Editing a nanobody against a Clitoria ternatea SCP domain-containing protein

Target, the SCP domain-containing protein: MCYITLAQDSPEEYLDEHNKARAEVGVGPLKWNETIAAYALKYAKLMVEKNCDVAPSRGPYGESQALGVEMSGADAVTLWLSEKPNYELKSNKCVFGECSHYTQMVWRNSTDLGCASLKCPTVGVFIICNYSPPGNIKGETPY

Starting nanobody, numbered sequentially along the chain: DVQLQASGGGSVQAGGSLRLSCVASQNIFSFPVTGWYRQVPGSQRERVALIISIDPTYAGSVEGRFTISRDNAKNSIYLQMNNLKPEDSAVYYCRALGFDSYWGQGTQVTVSS

Computed backbone of the complex, before any changes:
């Protein structure tokens, strides 16, 4: 029997928590984009080849990455969302820690999402989401 | 290394209530995400209620009926389950999620018609 590592993580697993967070701040939902998902998968394959010595893809999209033991796509999105209290809208700053994954999640002008997850042997699961148009533009607020 | 101890399961009639507890051996507030999942035999574990940083969130099927909370002094998280339905019957697992992930041993909830 041939096991195909098709996405165990459906588009809904990535989209649902993004769109719940976006609704909370009054921005429109992301929609799944297969072209962006194919980009994400291609990069995830490269990262697996490098034994998940992770690096940004430096492509045309906004980007969030995660690497963790037994991590699902939904887990990664949840961890990115956990940065919400680190962000202060009034000052448009991360007041502690990281907040850029959260601000990308709720970035008003980003409309499309594509993600992939792949297992890196002995390291964990690599997860990448890409956004178009890219968010986190210097000097702009996400919402 | 974190150990999680889940308790409070049992059998109730539909419409009844239960309160689950999860006590951690170490400070679980260093984990960005804590909460509860459930599993019916033959299915994957599904998310029930999580505290994401400081914000509770719920699966749609339990929203309005379940309340997640935590007690920092007792290093514990709780799940208050009201208006229980037979489809809530499952093994409930608590979890602490960060770069590492830890699970409790589970506690059975059985809701009869």
């Amino acid at each position: 029997m041939c096991y195909i590592t098709l996405a165990q993580d459906s588009p809904e697993e990535y989209l649902d928590e993004h769109n719940k967070a976006r609704a909370e701040v009054g921005v429109g939902p992301l929609k799944w984009n297969e072209t962006i998902a194919a980009y994400a998968l291609k990069y995830a394959k490269l990262m697996v080849e490098k034994n998940c010595d992770v690096a940004p893809s430096r492509g045309p999209y906004g980007e969030s990455q995660a690497l963790g033991v037994e991590m699902s796509g939904a887990d990664a999105v949840t961890l990115w969302l956990s940065e919400k209290p680190n962000y202060e809208l009034k000052s448009n700053k991360c007041v502690f820690g990281e907040c850029s994954h959260y601000t990308q999640m709720v970035w008003r002008n980003s409309t499309d999402l594509g993600c992939a997850s792949l297992k890196c042997p002995t390291v964990g699961v690599f997860i990448i989401c890409n956004y178009s148009p890219p968010g986190n533009i210097k000097g702009e607020t996400p919402y | 290394d974190v150990q999680l101890q889940a308790s409070g399961g049992g059998s109730v009639q539909a419409g009844g209530s239960l309160r689950l507890s999860c006590v951690a051996s170490q400070n679980i507030f260093s984990f960005p995400v804590t909460g509860w999942y459930r599993q019916v035999p033959g299915s994957q574990r599904e998310r029930v209620a999580l505290i994401i940083s400081i914000d509770p969130t719920y699966a749609g099927s339990v929203e309005g009926r379940f309340t997640i909370s935590r007690d920092n002094a007792k290093n514990s998280i709780y799940l208050q389950m009201n208006n229980l339905k037979p489809e809530d019957s499952a093994v409930y697992y608590c979890r602490a999620l960060g770069f590492d992930s830890y699970w409790g041993q589970g506690t059975q909830v059985t809701v009869s018609s």

All structures and outcomes here were computed from predicted binding interfaces, and none was measured.

Trial 1. D55W, in the nanobody's CDR2, ranked far worse than the starting design, which remained the reference. D55 had only grazed target K84, yet with tryptophan the nanobody could not be placed reliably. A small acid plausibly suited the neighbourhood of that lysine better than a bulky, uncharged ring.

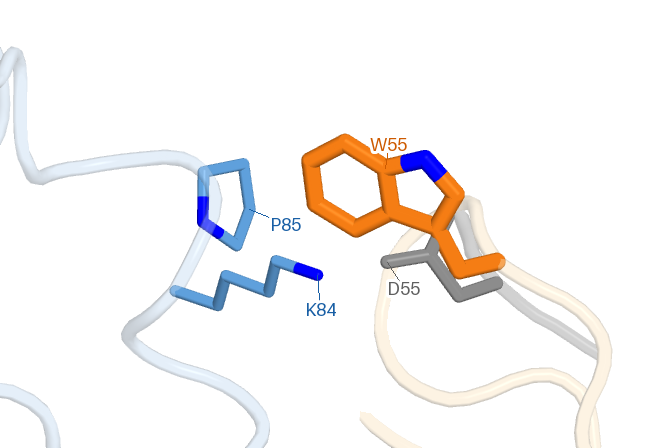
D55W near target K84 and P85, with the old side chain in gray, the new one in orange and target residues in blue. Dashes in these pictures mark polar contacts in a single prediction; the text goes by what most predictions agree on, which may be fewer bonds.

Trial 2. S53G in CDR2 and F99S in CDR3 together came out ahead in the prediction and became the reference. S53 had rested against target S82 and P85. Glycine kept only a light touch there, while the neighbouring binder residue I54 gained packing against P85, so removing a side chain may have let the loop settle differently. Binder position 99 skimmed target L67, G68 and V69 both before and after. Neither edit could be credited alone.

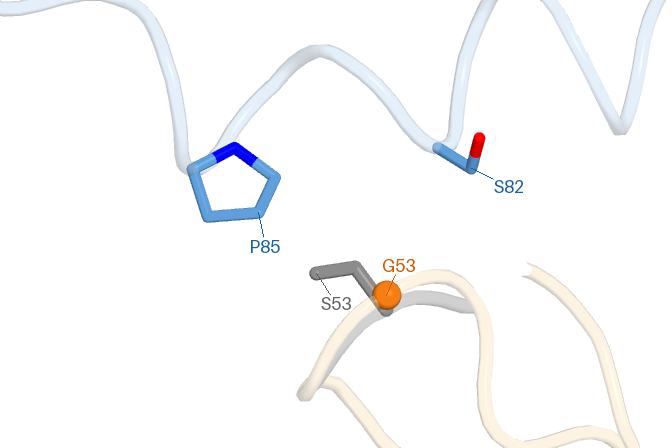
S53G beside target S82 and P85.

Trial 3. P32V, in CDR1, was expected to reduce affinity sharply and was dropped. The proline had made only marginal contact with target L79 and S82, but the valine variant gave no dependable complex. Proline restricts the backbone, so its role may have been to shape the loop.

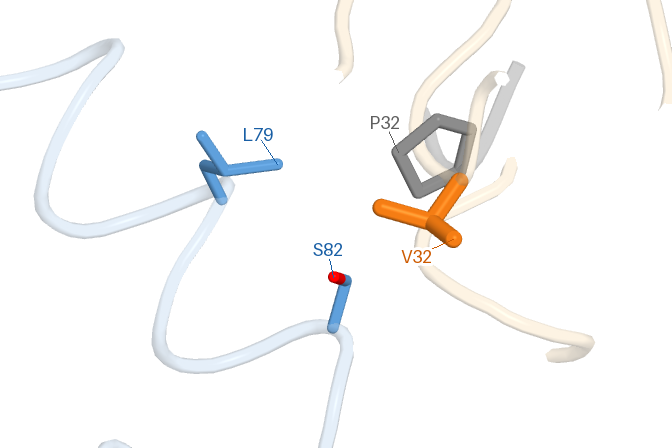
P32V with target L79 and S82.

Trial 4. I52L, in CDR2, ranked worse, leaving the reference unchanged. Isoleucine had packed against target T78, L81 and S82, and leucine kept only the last two. Binder R47 also lost its hydrogen bond to target T78, although binder V33 gained packing against target L79. Isoleucine branches closer to the backbone, which probably fitted this helical surface better.

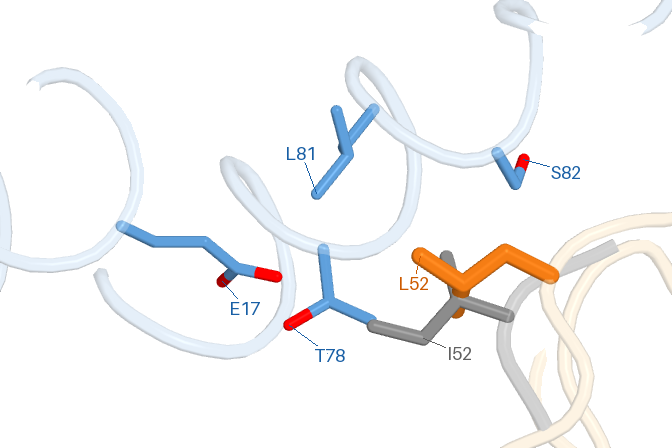
I52L among target E17, T78, L81 and S82.

Trial 5. V33F in CDR1, paired with S99R, fell far behind in the prediction, and neither was kept. V33 had sat against target T78, while S99 had brushed target L67, G68 and V69. The variant's binding position was uncertain. Either larger side chain might have crowded the interface, and this trial could not separate them.

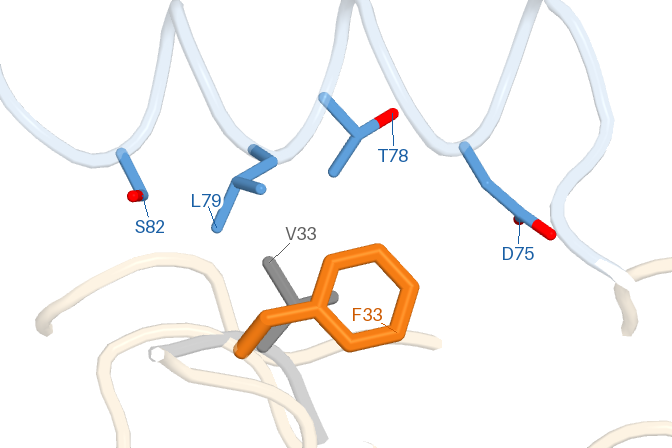
V33F with target D75, T78, L79 and S82.

Trial 6. G98R, in CDR3, was expected to enhance affinity and was carried forward. Like the glycine, the arginine only grazed target M71 and L79. The new contact appeared next door, where the backbone of binder S99 hydrogen-bonded to the backbone of V69, in a target strand. Replacing a flexible glycine with arginine may have favored a loop shape that allowed this pairing.

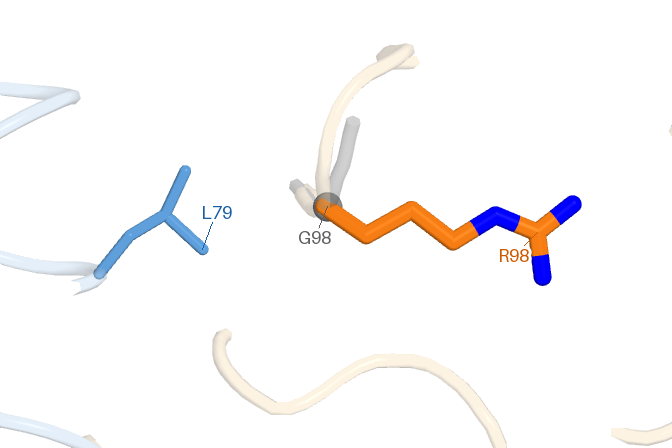
G98R near target L79.

Trial 7. I52L, tried on the updated reference, again ranked worse and was set aside. As before, leucine held target L81 and S82 but let go of T78. Binder Y58 gained a backbone hydrogen bond to target K20, while binder D55 lost a salt bridge that it made with target K84 in this reference. The loss common to both leucine trials was packing against T78, making that the likelier cause.

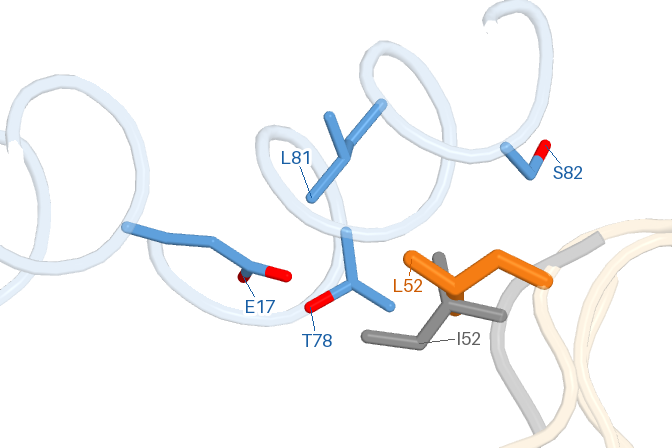
I52L alongside target E17, T78, L81 and S82.

Trial 8. V33I, combined with T57R in CDR2, ranked far below the reference and was discarded. I33 covered target T78 and L79, as valine did by this stage. T57 had scarcely touched target K20, whereas arginine formed salt bridges with target E17 and E24 but brought its positive charge close to K20. Binder I54 also lost its packing against target P85, and binder D55 its salt bridge with target K84. Repulsion and a disturbed CDR2 may have outweighed the new bridges, though V33I could have contributed.

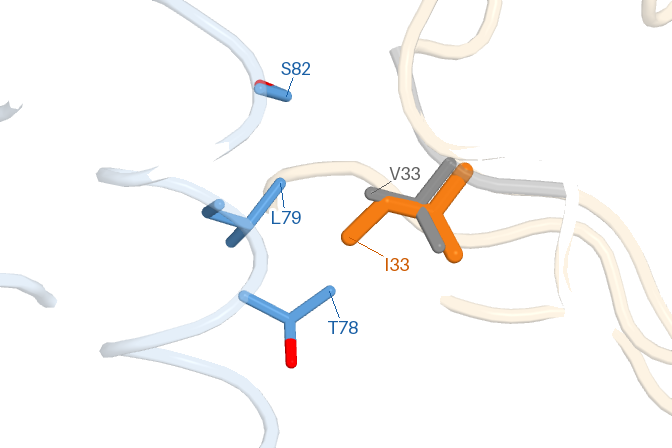
V33I beside target T78, L79 and S82.

Trial 9. L50I, in CDR2, came out far behind in the prediction, so leucine stayed. Both side chains made only glancing contact with target T78, and the contacts did not explain the drop.

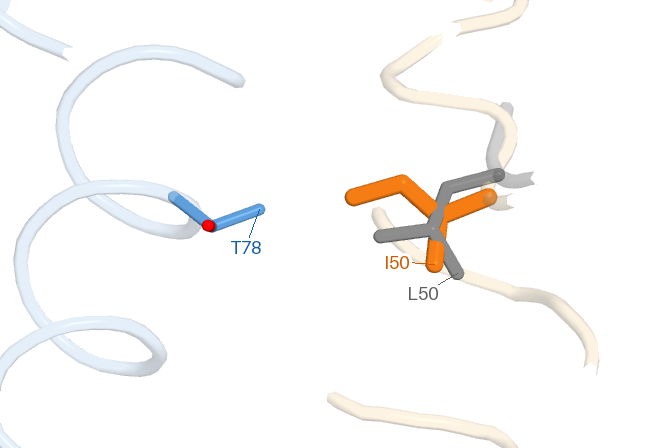
L50I near target T78.

Trial 10. P32G, together with R95L in CDR3, was expected to reduce affinity greatly, and the reference stood. P32 had lightly touched target L79 and S82, and R95 had formed a salt bridge with target D75. No trustworthy arrangement emerged for the variant. Either a looser CDR1 or the missing positive charge could have been responsible.

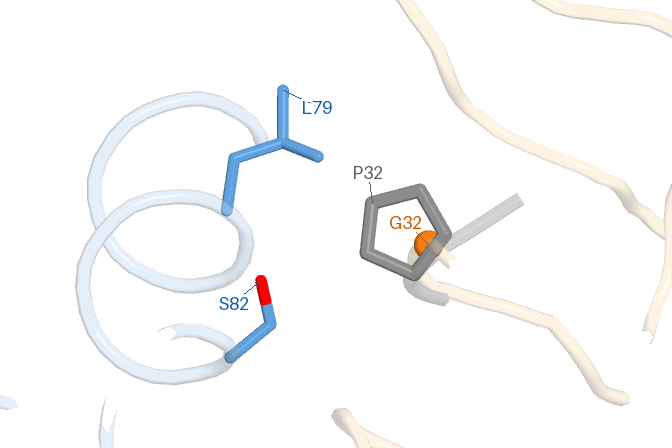
P32G laid onto the earlier design's pose, with target L79 and S82.

Trial 11. R98Y ranked far worse, and arginine was retained. Tyrosine skimmed target M71 and L79 just as arginine had, so the contacts offered no explanation. The result did suggest that the benefit of G98R involved more than simply replacing glycine with a larger residue.

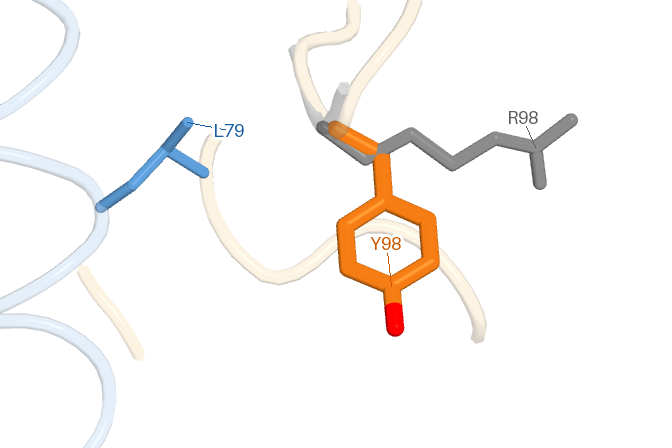
R98Y next to target L79.

Trial 12. With L97H, in CDR3, the design dropped far behind in the prediction and was not kept. Leucine had packed against target D75 and L79, while the histidine variant could not be docked with confidence. A flat, more polar ring was probably a poor substitute for an aliphatic side chain against the target's leucine.

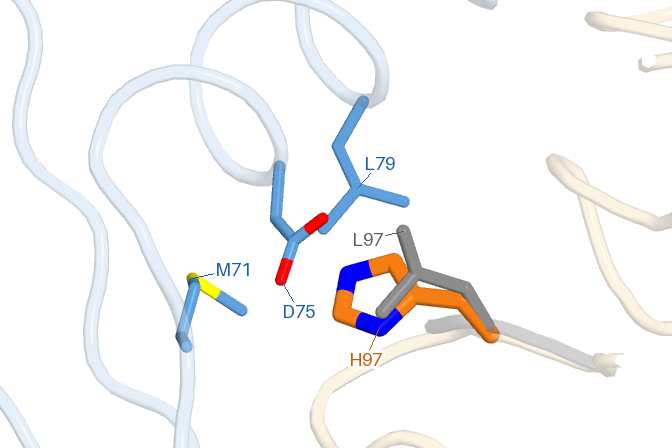
L97H overlaid on the earlier design's pose, with target M71, D75 and L79.

Trial 13. P32A ranked much worse and was rejected. Proline's contact with target L79 and S82 had been slight, but alanine left the complex poorly defined. Since a small side chain fared like the larger valine, losing proline's backbone constraint seemed a better explanation than crowding.

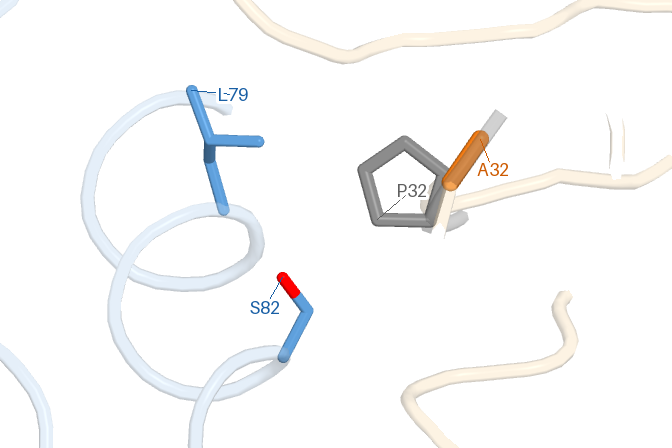
P32A near target L79 and S82.

Trial 14. T57D ranked better and became the reference. Where threonine had only grazed target K20, aspartate formed a salt bridge with it. The design gained even though binder R47 lost its hydrogen bond to target T78. Charge complementarity was the likely reason, consistent with trial 8, where a positive side chain near the same lysine was part of a much poorer design.

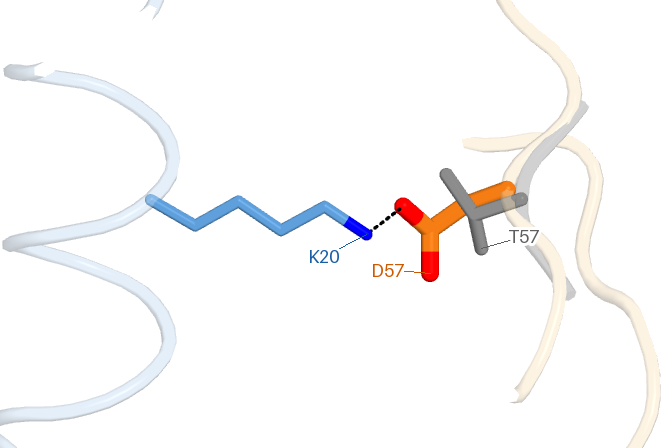
T57D with target K20.

Trial 15. R95P was expected to reduce affinity steeply, so arginine remained. The edit removed the side chain that paired with target D75, and no reliable binding mode was found. Both variants lacking R95 had now fared badly, pointing to that salt bridge, although proline could also have distorted the backbone and R95L had come with a second edit.

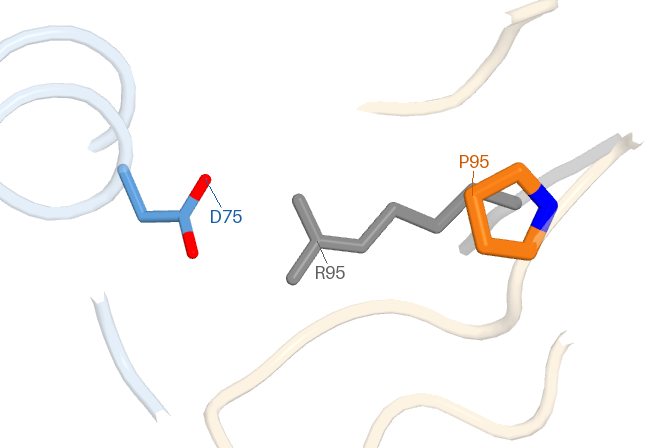
R95P placed on the earlier design's pose, near target D75.

Trial 16. I52H and S99L together ranked far worse, and neither was carried forward. I52 had rested on target T78, L81 and S82, and S99 had made the backbone bond to target V69. The variant's placement was unresolved. Histidine may have fitted the helix poorly, or leucine may have shifted CDR3.

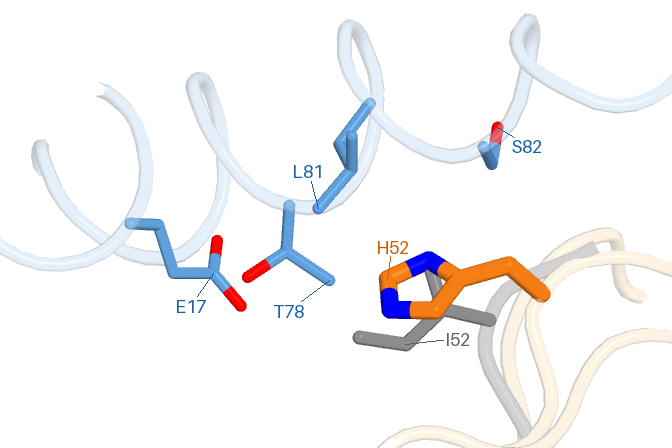
I52H among target E17, T78, L81 and S82.

Trial 17. V33F, this time alone, came out far behind in the prediction and was dropped. Valine had packed against target T78 and L79, whereas phenylalanine again yielded no credible complex. The ring was probably too large for the space against the helix, which could also have accounted for trial 5.

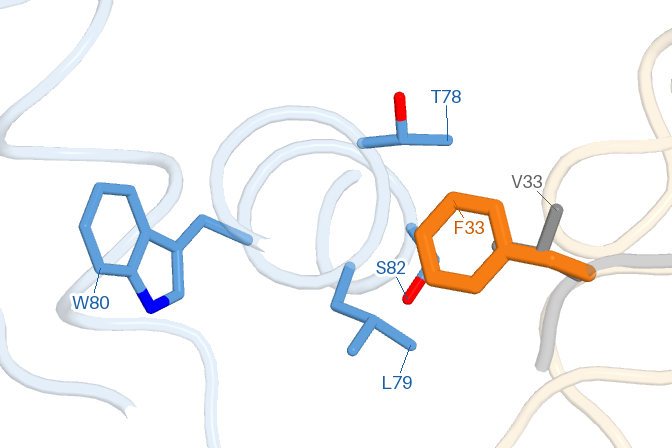
V33F laid onto the earlier design's pose, with target T78, L79, W80 and S82.

Trial 18. I52S ranked far below the reference and was not adopted. Isoleucine had spanned target T78, L81 and S82, but with serine the nanobody had no well-defined position. A short, polar side chain presumably could not supply that packing.

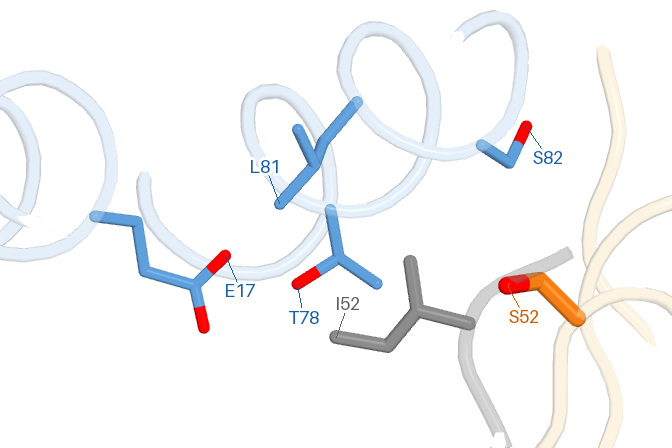
I52S with target E17, T78, L81 and S82.

The best design overall came from trial 14. It carried S53G, T57D, G98R and F99S, ranked far better than the start and had a confidently predicted interface.

Final nanobody: DVQLQASGGGSVQAGGSLRLSCVASQNIFSFPVTGWYRQVPGSQRERVALIIGIDPDYAGSVEGRFTISRDNAKNSIYLQMNNLKPEDSAVYYCRALRSDSYWGQGTQVTVSS

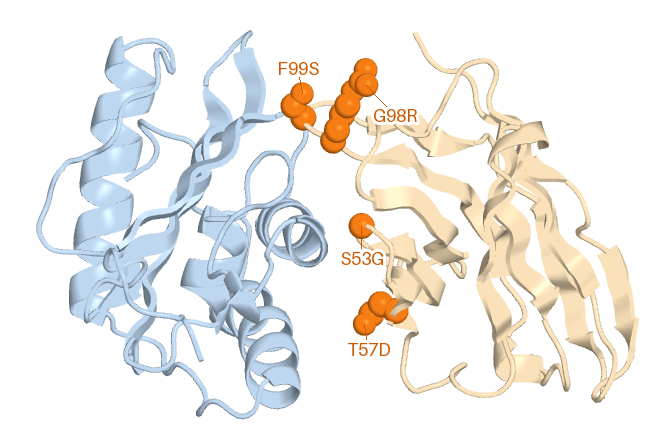
The whole final complex, with the target in pale blue, the binder in pale orange and side chains that differ from the start as orange spheres.

The predictions favored aliphatic side chains of closely matched shape along the target's helix: binder V33 against target T78 and L79, binder I52 against target T78, L81 and S82, binder I54 against target P85, and binder L97 against target D75 and L79. Around these lay complementary charges, with binder R47, D57 and R95 paired with target E17, K20 and D75, respectively. In the binder's loops, the preferred design kept P32, L50, D55 and R98, along with the small G53 and S99, which were introduced only as a pair. The backbone of S99 bonded to target V69.

On the binder, the predictions argued against bulky rings at 33 and 55, histidine at 97, tyrosine at 98, replacing P32 or R95 and, less certainly, a positive charge at 57. Even swapping leucine and isoleucine at 50 or 52 was disfavored, so matching hydrophobicity alone was not enough.